A methionine on a beta strand marks this site on 3-hydroxydecanoyl-[acyl-carrier-protein] dehydratase from Pseudomonadota. Its flexible, oily side chain keeps company with other hydrophobic residues and several positively charged ones.

The target sequence: MLMFDRITHISEGGGASGKGEIIAELDIKPDLWFFNCHFETDPVMPGCLGLDAMWQLIGFHLGWLGGPGRGRALGSGEVKFSGQVTPDAKLLTYRIDLRRVIQRKLYMGIGDGRMDVDGKEIYHAKSLRVGLFTSTENF

The starting 69-residue minibinder: SEIILELQSVDYVFEDDGIVFAALEFQDNNGETLYEWGYNKPIIEDGKIFIDTSFEYKGQRFDKRVQVN

Co-folded model of the target and the binder:
Amino acid sequence: MLMFDRITHISEGGGASGKGEIIAELDIKPDLWFFNCHFETDPVMPGCLGLDAMWQLIGFHLGWLGGPGRGRALGSGEVKFSGQVTPDAKLLTYRIDLRRVIQRKLYMGIGDGRMDVDGKEIYHAKSLRVGLFTSTENF
Amino acid sequence: SEIILELQSVDYVFEDDGIVFAALEFQDNNGETLYEWGYNKPIIEDGKIFIDTSFEYKGQRFDKRVQVN
């Protein structure tokens, strides 16, 4: 399940470390599925969905670099939430700053992420780790 | 039929935030190659570094202790 509407920037050599950057956006609408189920009397976006989106973005970047296989989250370091996303918000922006990209037989990316709601940072995660794994479909 | 995996190589070993990562190459008893990321807290014994890794391959569960240095 994708947790973003569009990629607005992707680079191999961008970002604070010069190892890659990816930026994506999600348009917030009051009828987004997670507002109805989390929770009816106090609708907010679950923080875990933001984390999942950041892992998905690193996986997307590795595939864009030509990496084979499917992405799997391999954990994260520090994660902090400092705000909420409610139905009256307009725009989420995800920003990923890659610090390490491994392009051998297997690909891995390690980066830092932040999520802004309407221009204000509400979430950051350090050392988001994503590896690409190949699978054998005929088992 | 039972799948047997033999470790062929360990590549690109590094540490991040207390976790050791290694690119692992296994060969199964049918001659097929599996590439898998191993990652875990290191186990250090007599200057050797090991990681415990677990994964599923061809419907079978594997638990391996892999020396990475």

None of these binders has been made or tested, so all structures and outcomes are computed rather than measured.

At the start, binder residues F14, F21 and W37 meet that methionine, the target's M108. Each design below swaps one or two binder residues in the parent, the best design so far, and is compared with it.

## Design 1: F14I and E36D

Q: Is the F14I, E36D variant predicted to lose or gain affinity?

A: It loses predicted affinity, and the parent stays. In the parent, F14 on strand 1 lies against target R100, I102, M108 and I110, and E36 on strand 3 meets target F133. The variant cannot be placed reliably, so its contacts are unknown, and neither swap can be singled out.

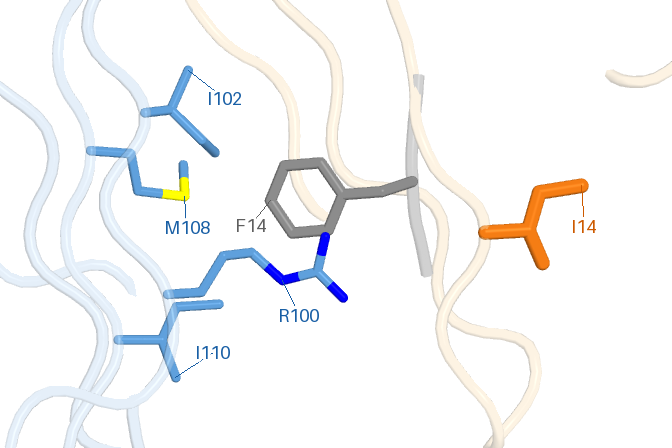
F14I laid onto the parent's pose, with the old side chain gray, the new one orange, and target R100, I102, M108 and I110 blue. These views use one predicted model apiece and draw its polar contacts as dashes; a bond that most other predictions lack is treated as absent in the text.

## Design 2: A23L

Q: Should A23L be expected to bind worse than the parent?

A: No, it is expected to bind better, and it becomes the parent. On strand 2, alanine hardly reaches target L106, whereas leucine rests against it. The longer hydrophobic side chain probably fills a gap.

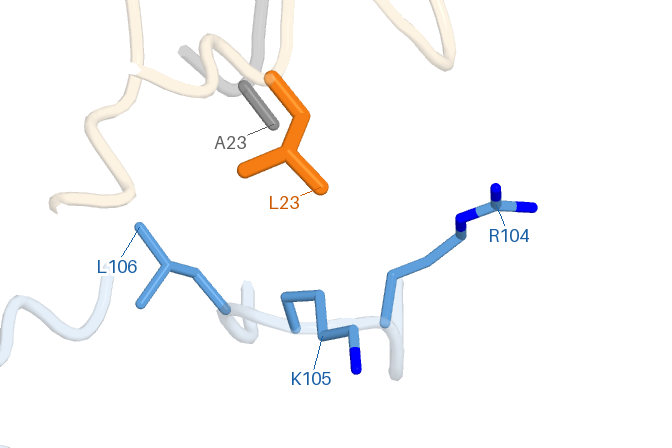
A23L beside target R104, K105 and L106.

## Design 3: F21Y and E36M

Q: Is the target predicted to be bound less tightly after F21Y and E36M?

A: No, predicted binding is about equally tight, and neither swap is kept. On strand 2, Y21 still meets target M108 and R129 and adds a hydrogen bond to that arginine. M36 stays against target F133 but gives up the hydrogen bond to target S135. Gains and losses may cancel, even with new contacts elsewhere.

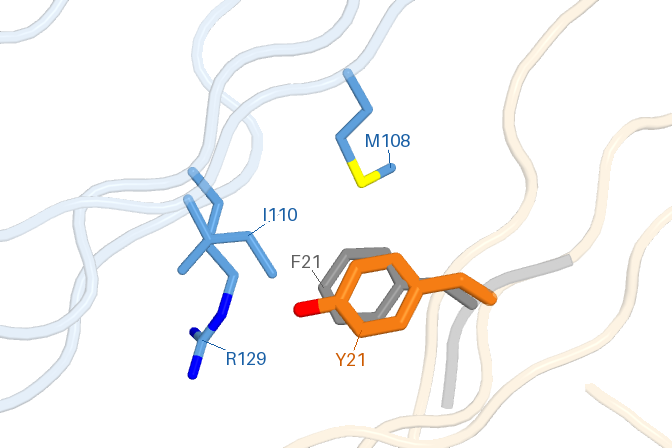
F21Y with target M108, I110 and R129.

## Design 4: L23D

Q: Is L23D tolerated without loss of predicted affinity?

A: No, predicted affinity falls, so leucine stays. The variant has no dependable modelled position on the target. A short, charged aspartate is probably a poor replacement for leucine against the target's oily L106.

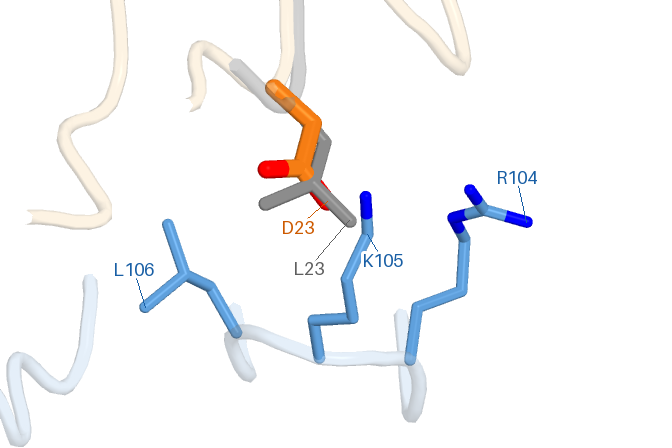
L23D near target R104, K105 and L106.

## Design 5: Y12G and I49K

Q: Is the Y12G, I49K variant predicted to improve on the parent?

A: Yes, it is a predicted improvement, and both swaps carry forward. On strand 1, Y12 lies against target I102 and R104, while glycine only grazes the arginine. Position 49, on strand 5, has no lasting target contact before or after. Binder W37 gains a hydrogen bond to the backbone of target L132, so the binder may settle differently, but neither swap can take the credit alone.

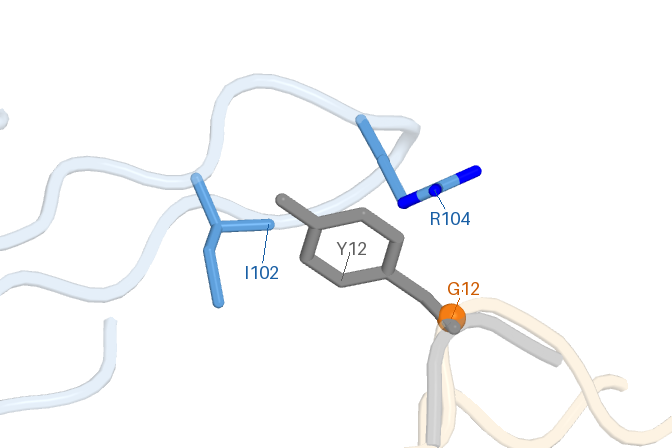
Y12G beside target I102 and R104.

## Design 6: D16E

Q: Does D16E lose or gain computed affinity?

A: It gains computed affinity and becomes the parent. On strand 1, aspartate forms salt bridges with target R99 and R129 and touches target I110. Glutamate keeps the R99 and I110 contacts and hydrogen-bonds to target S127, while binder D17 takes up the R129 bridge. The extra reach may let the neighbouring acids share out the arginines.

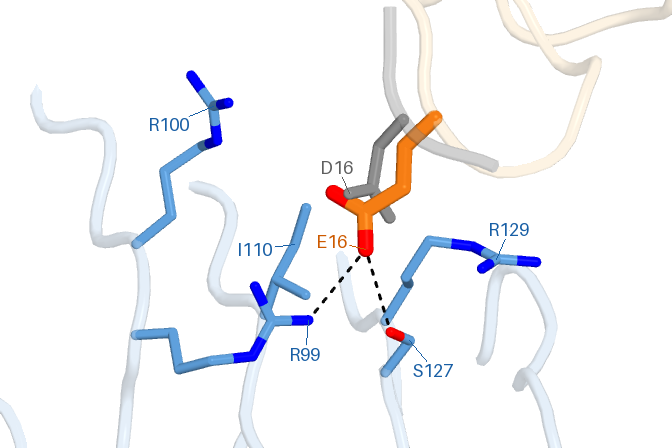
D16E among target R99, R100, I110, S127 and R129.

## Design 7: Y35I and E56D

Q: Should we expect worse binding with Y35I and E56D?

A: Yes, predicted binding is worse, and both swaps are dropped. On strand 3, I35 meets target K105 and L106, as tyrosine does. On strand 5, E56 skims target S135 and T136, whereas D56 rests on target E137. Binder L34 and E36 lose their contacts with target S135, which may outweigh a new salt bridge from binder E25 to target K105.

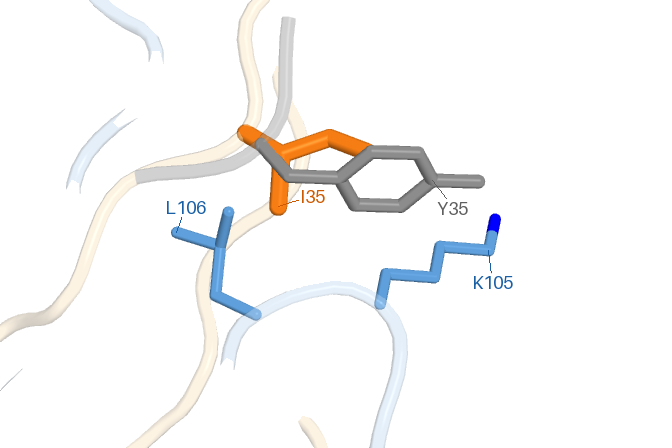
Y35I with target K105 and L106.

## Design 8: F14H

Q: Is the target expected to be held less tightly after F14H?

A: Yes, predicted binding is far weaker, and the parent stays. Phenylalanine sits snugly against target R100, I102, M108 and I110, but histidine only brushes them. In this parent, the smaller, more polar ring seems to surrender hydrophobic packing for little in return.

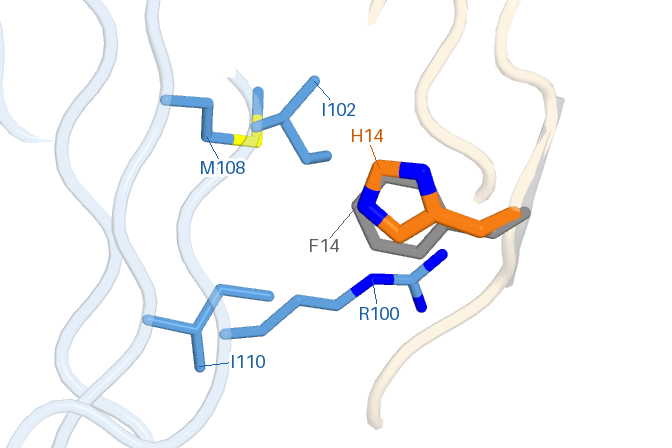
F14H among target R100, I102, M108 and I110.

## Design 9: E16M

Q: Can the binder take E16M without losing predicted affinity?

A: No, the predicted loss is large, so glutamate stays. Methionine still touches target I110 but loses the salt bridge to target R99 and the hydrogen bond to target S127. Binder W37 and Y39 also lose contacts. Packing alone apparently cannot replace an acid here.

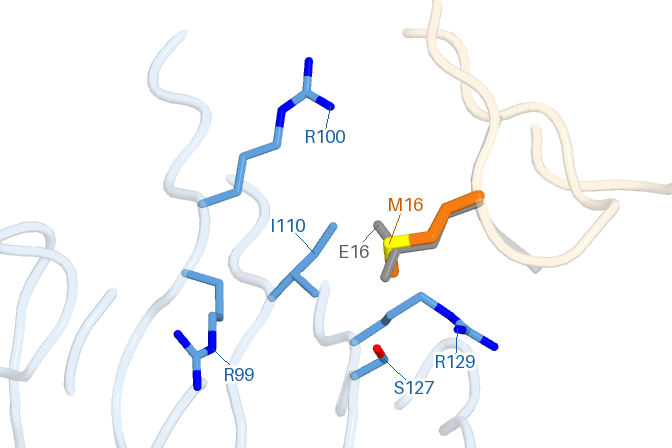
E16M with target R99, R100, I110, S127 and R129.

## Design 10: W37I and E56V

Q: Are W37I and E56V together a predicted improvement?

A: No, they are a large predicted step backward and are discarded. The parent's W37, on strand 3, nestles among target I102, L106, Y107, M108 and F133 and hydrogen-bonds to the target backbone at Y107 and L132. E56 has only glancing contact. Losing the broad tryptophan ring is the likelier cause, but the swaps come together and the variant yields no reliable complex.

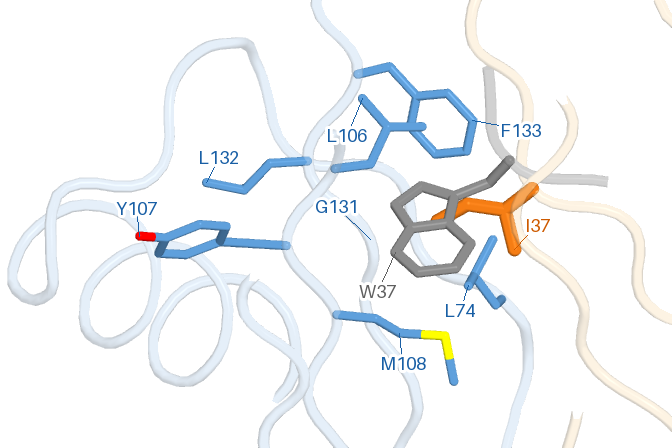
W37I among target L74, L106, Y107, M108, G131, L132 and F133.

## Design 11: Y39L

Q: Does predicted affinity fall or rise with Y39L?

A: Predicted affinity falls sharply, and tyrosine stays. On strand 3, Y39 lies against target L74 and F133, while leucine scarcely reaches L74. Binder L34 also leaves target S135, and W37 loses its bond to target L132. The ring's reach probably helps seat this strand.

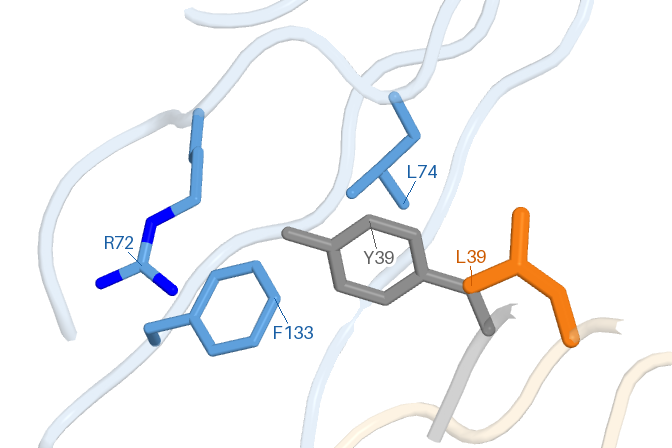
Y39L near target R72, L74 and F133.

## Design 12: E36V

Q: Is E36V expected to bind worse than the parent?

A: No, it is expected to bind about the same, and it is not kept. Valine holds the contact with target F133 without glutamate's hydrogen bond to target S135, suggesting that this bond matters little. Binder W37's bond to target L132 and Y39's contact with target F133 also go, at no evident cost.

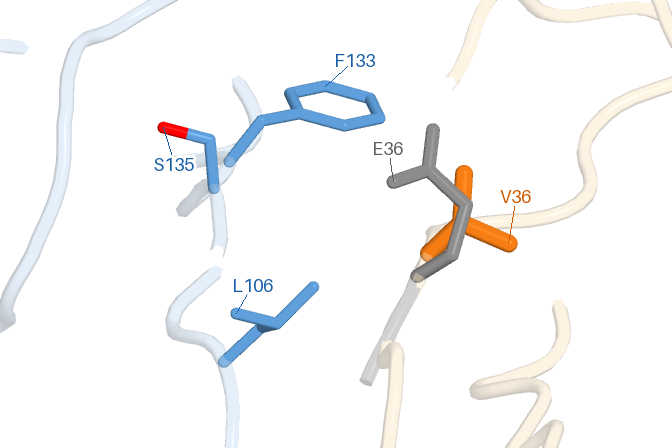
E36V beside target L106, F133 and S135.

## Design 13: L23E and E36K

Q: Will modelled binding be less tight after L23E and E36K?

A: Yes, modelled binding is much weaker, and the parent stays. E23 keeps leucine's contacts with target R104 and L106, adding a salt bridge to the former and a hydrogen bond to the latter's backbone. K36 still meets target F133 but loses the bond to target S135, and binder L34, W37 and Y39 lose contacts too. Burying a charge at position 23 may cost more than the new bonds repay, though the lysine could also contribute.

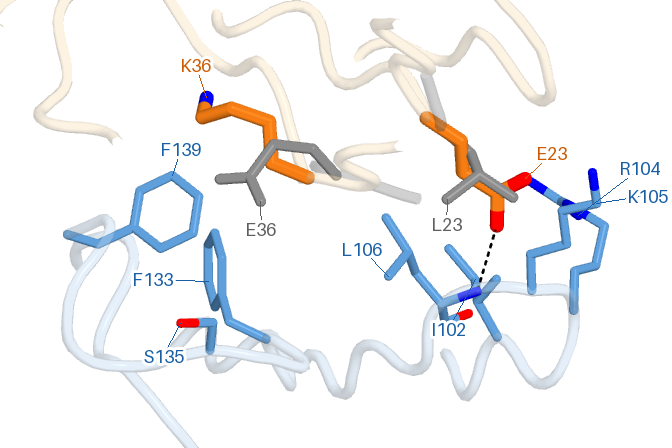
L23E and E36K with target I102, R104, K105, L106, F133, S135 and F139.

## Design 14: N29K

Q: Is N29K tolerated without loss of computed affinity?

A: Yes, computed affinity is about unchanged, though the swap is not kept. Neither side chain at this loop position stays in touch with the target, which probably explains the indifference.

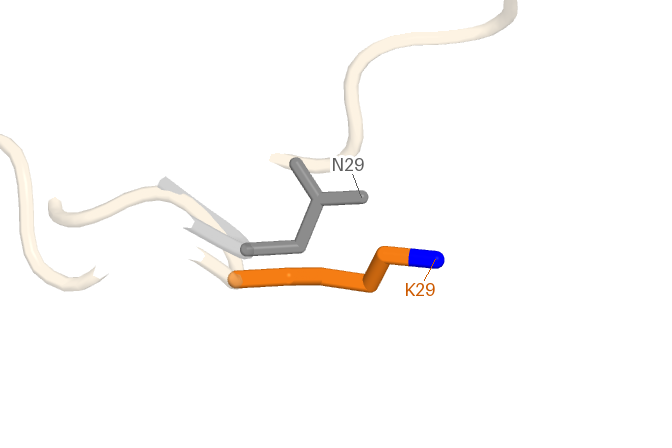
N29K, with no target residue close enough to draw.

## Design 15: G12F and F14H

Q: Is the G12F, F14H variant predicted to improve on the parent?

A: Yes, it is a predicted improvement and becomes the parent. G12 grazes target R104, while F12 makes no persistent contact. H14 keeps phenylalanine's contact with target I110, leaves I102 and M108, and hydrogen-bonds to target R100. Binder V13 gains a backbone hydrogen bond to that arginine and settles against target I102, although binder E16 and W37 lose some packing. Since F14H alone does far worse in the same parent, G12F evidently changes its effect, perhaps by repositioning strand 1.

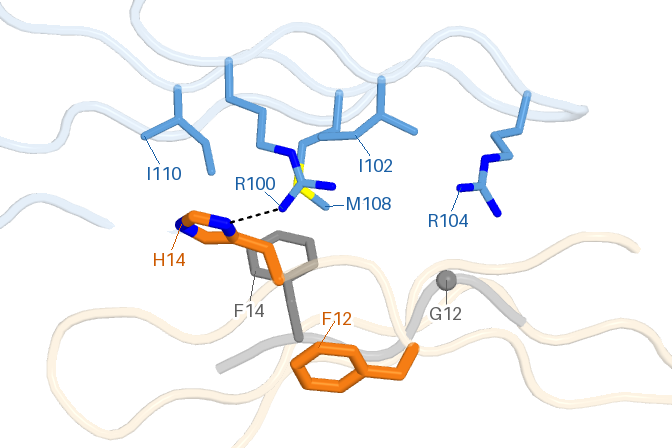
G12F and F14H with target R100, I102, R104, M108 and I110.

## Design 16: E16W and E56T

Q: Do E16W and E56T lower or raise predicted affinity?

A: They lower predicted affinity greatly and are dropped. No trustworthy arrangement of the complex emerges. In the parent, E16 bonds to target R99 and S127, while E56 merely skims target S135. Replacing the acid at 16 with a bulky ring is the likelier cause, in line with E16M.

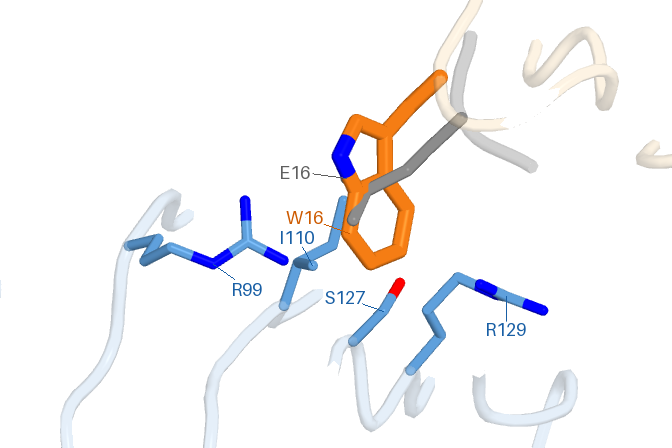
E16W laid onto the parent's pose, near target R99, I110, S127 and R129.

## Design 17: H14T and E56L

Q: Should the H14T, E56L variant be expected to bind worse?

A: Yes, it is predicted to bind worse than the parent, which stays. T14 bonds to target R100 through the backbone but lacks histidine's contact with target I110. Position 56 still only grazes target S135. Binder E15 picks up target R100 and I110, but this may not repay the loss of V13's bond to target R100 and D17's salt bridge to target R129.

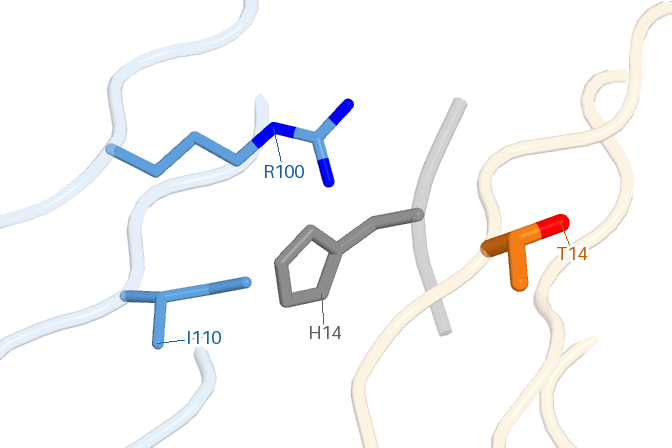
H14T beside target R100 and I110.

## Design 18: D17Q

Q: Is the target predicted to be bound less tightly after D17Q?

A: Yes, predicted binding is far weaker, so aspartate stays. From its loop, D17 hydrogen-bonds to target S127 and forms a salt bridge with target R129. Neutral glutamine manages only a hydrogen bond to that arginine, suggesting that the charge matters.

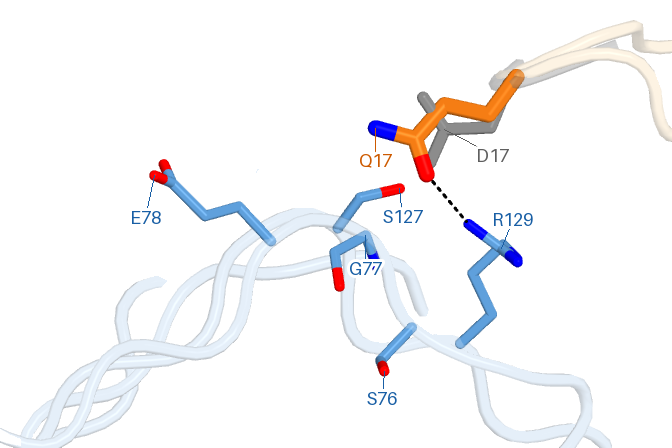
D17Q among target S76, G77, E78, S127 and R129.

## What the target wants

The overall best is design 15, predicted to bind far better than the start. It carries Y12F, F14H, D16E, A23L and I49K.

Its sequence: SEIILELQSVDFVHEEDGIVFALLEFQDNNGETLYEWGYNKPIIEDGKKFIDTSFEYKGQRFDKRVQVN

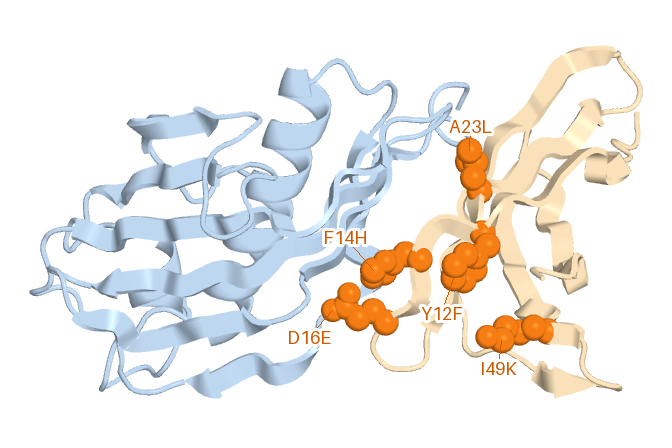
The whole final complex, with the target pale blue, the binder pale orange and the side chains that differ from the start as orange spheres.

The predictions favor large hydrophobic side chains over the target's oily patch. Binder W37 spans target L106, Y107, M108, G131 and F133 and bonds to the target backbone. Binder Y39 reaches target L74 and F133, L23 covers target L106, and an aromatic ring at position 21 meets target M108.

They also favor acids facing the arginines, with binder E16 at target R99 and D17 at target R129. Binder position 14 suits phenylalanine when position 12 is glycine, while histidine is favored there only alongside F12. Binder positions 29 and 36 appear more forgiving.

The predictions argue against shrinking the binder's rings at 37 and 39, removing the charge at 16 or 17, or placing an acid at 23, even one that gains a salt bridge.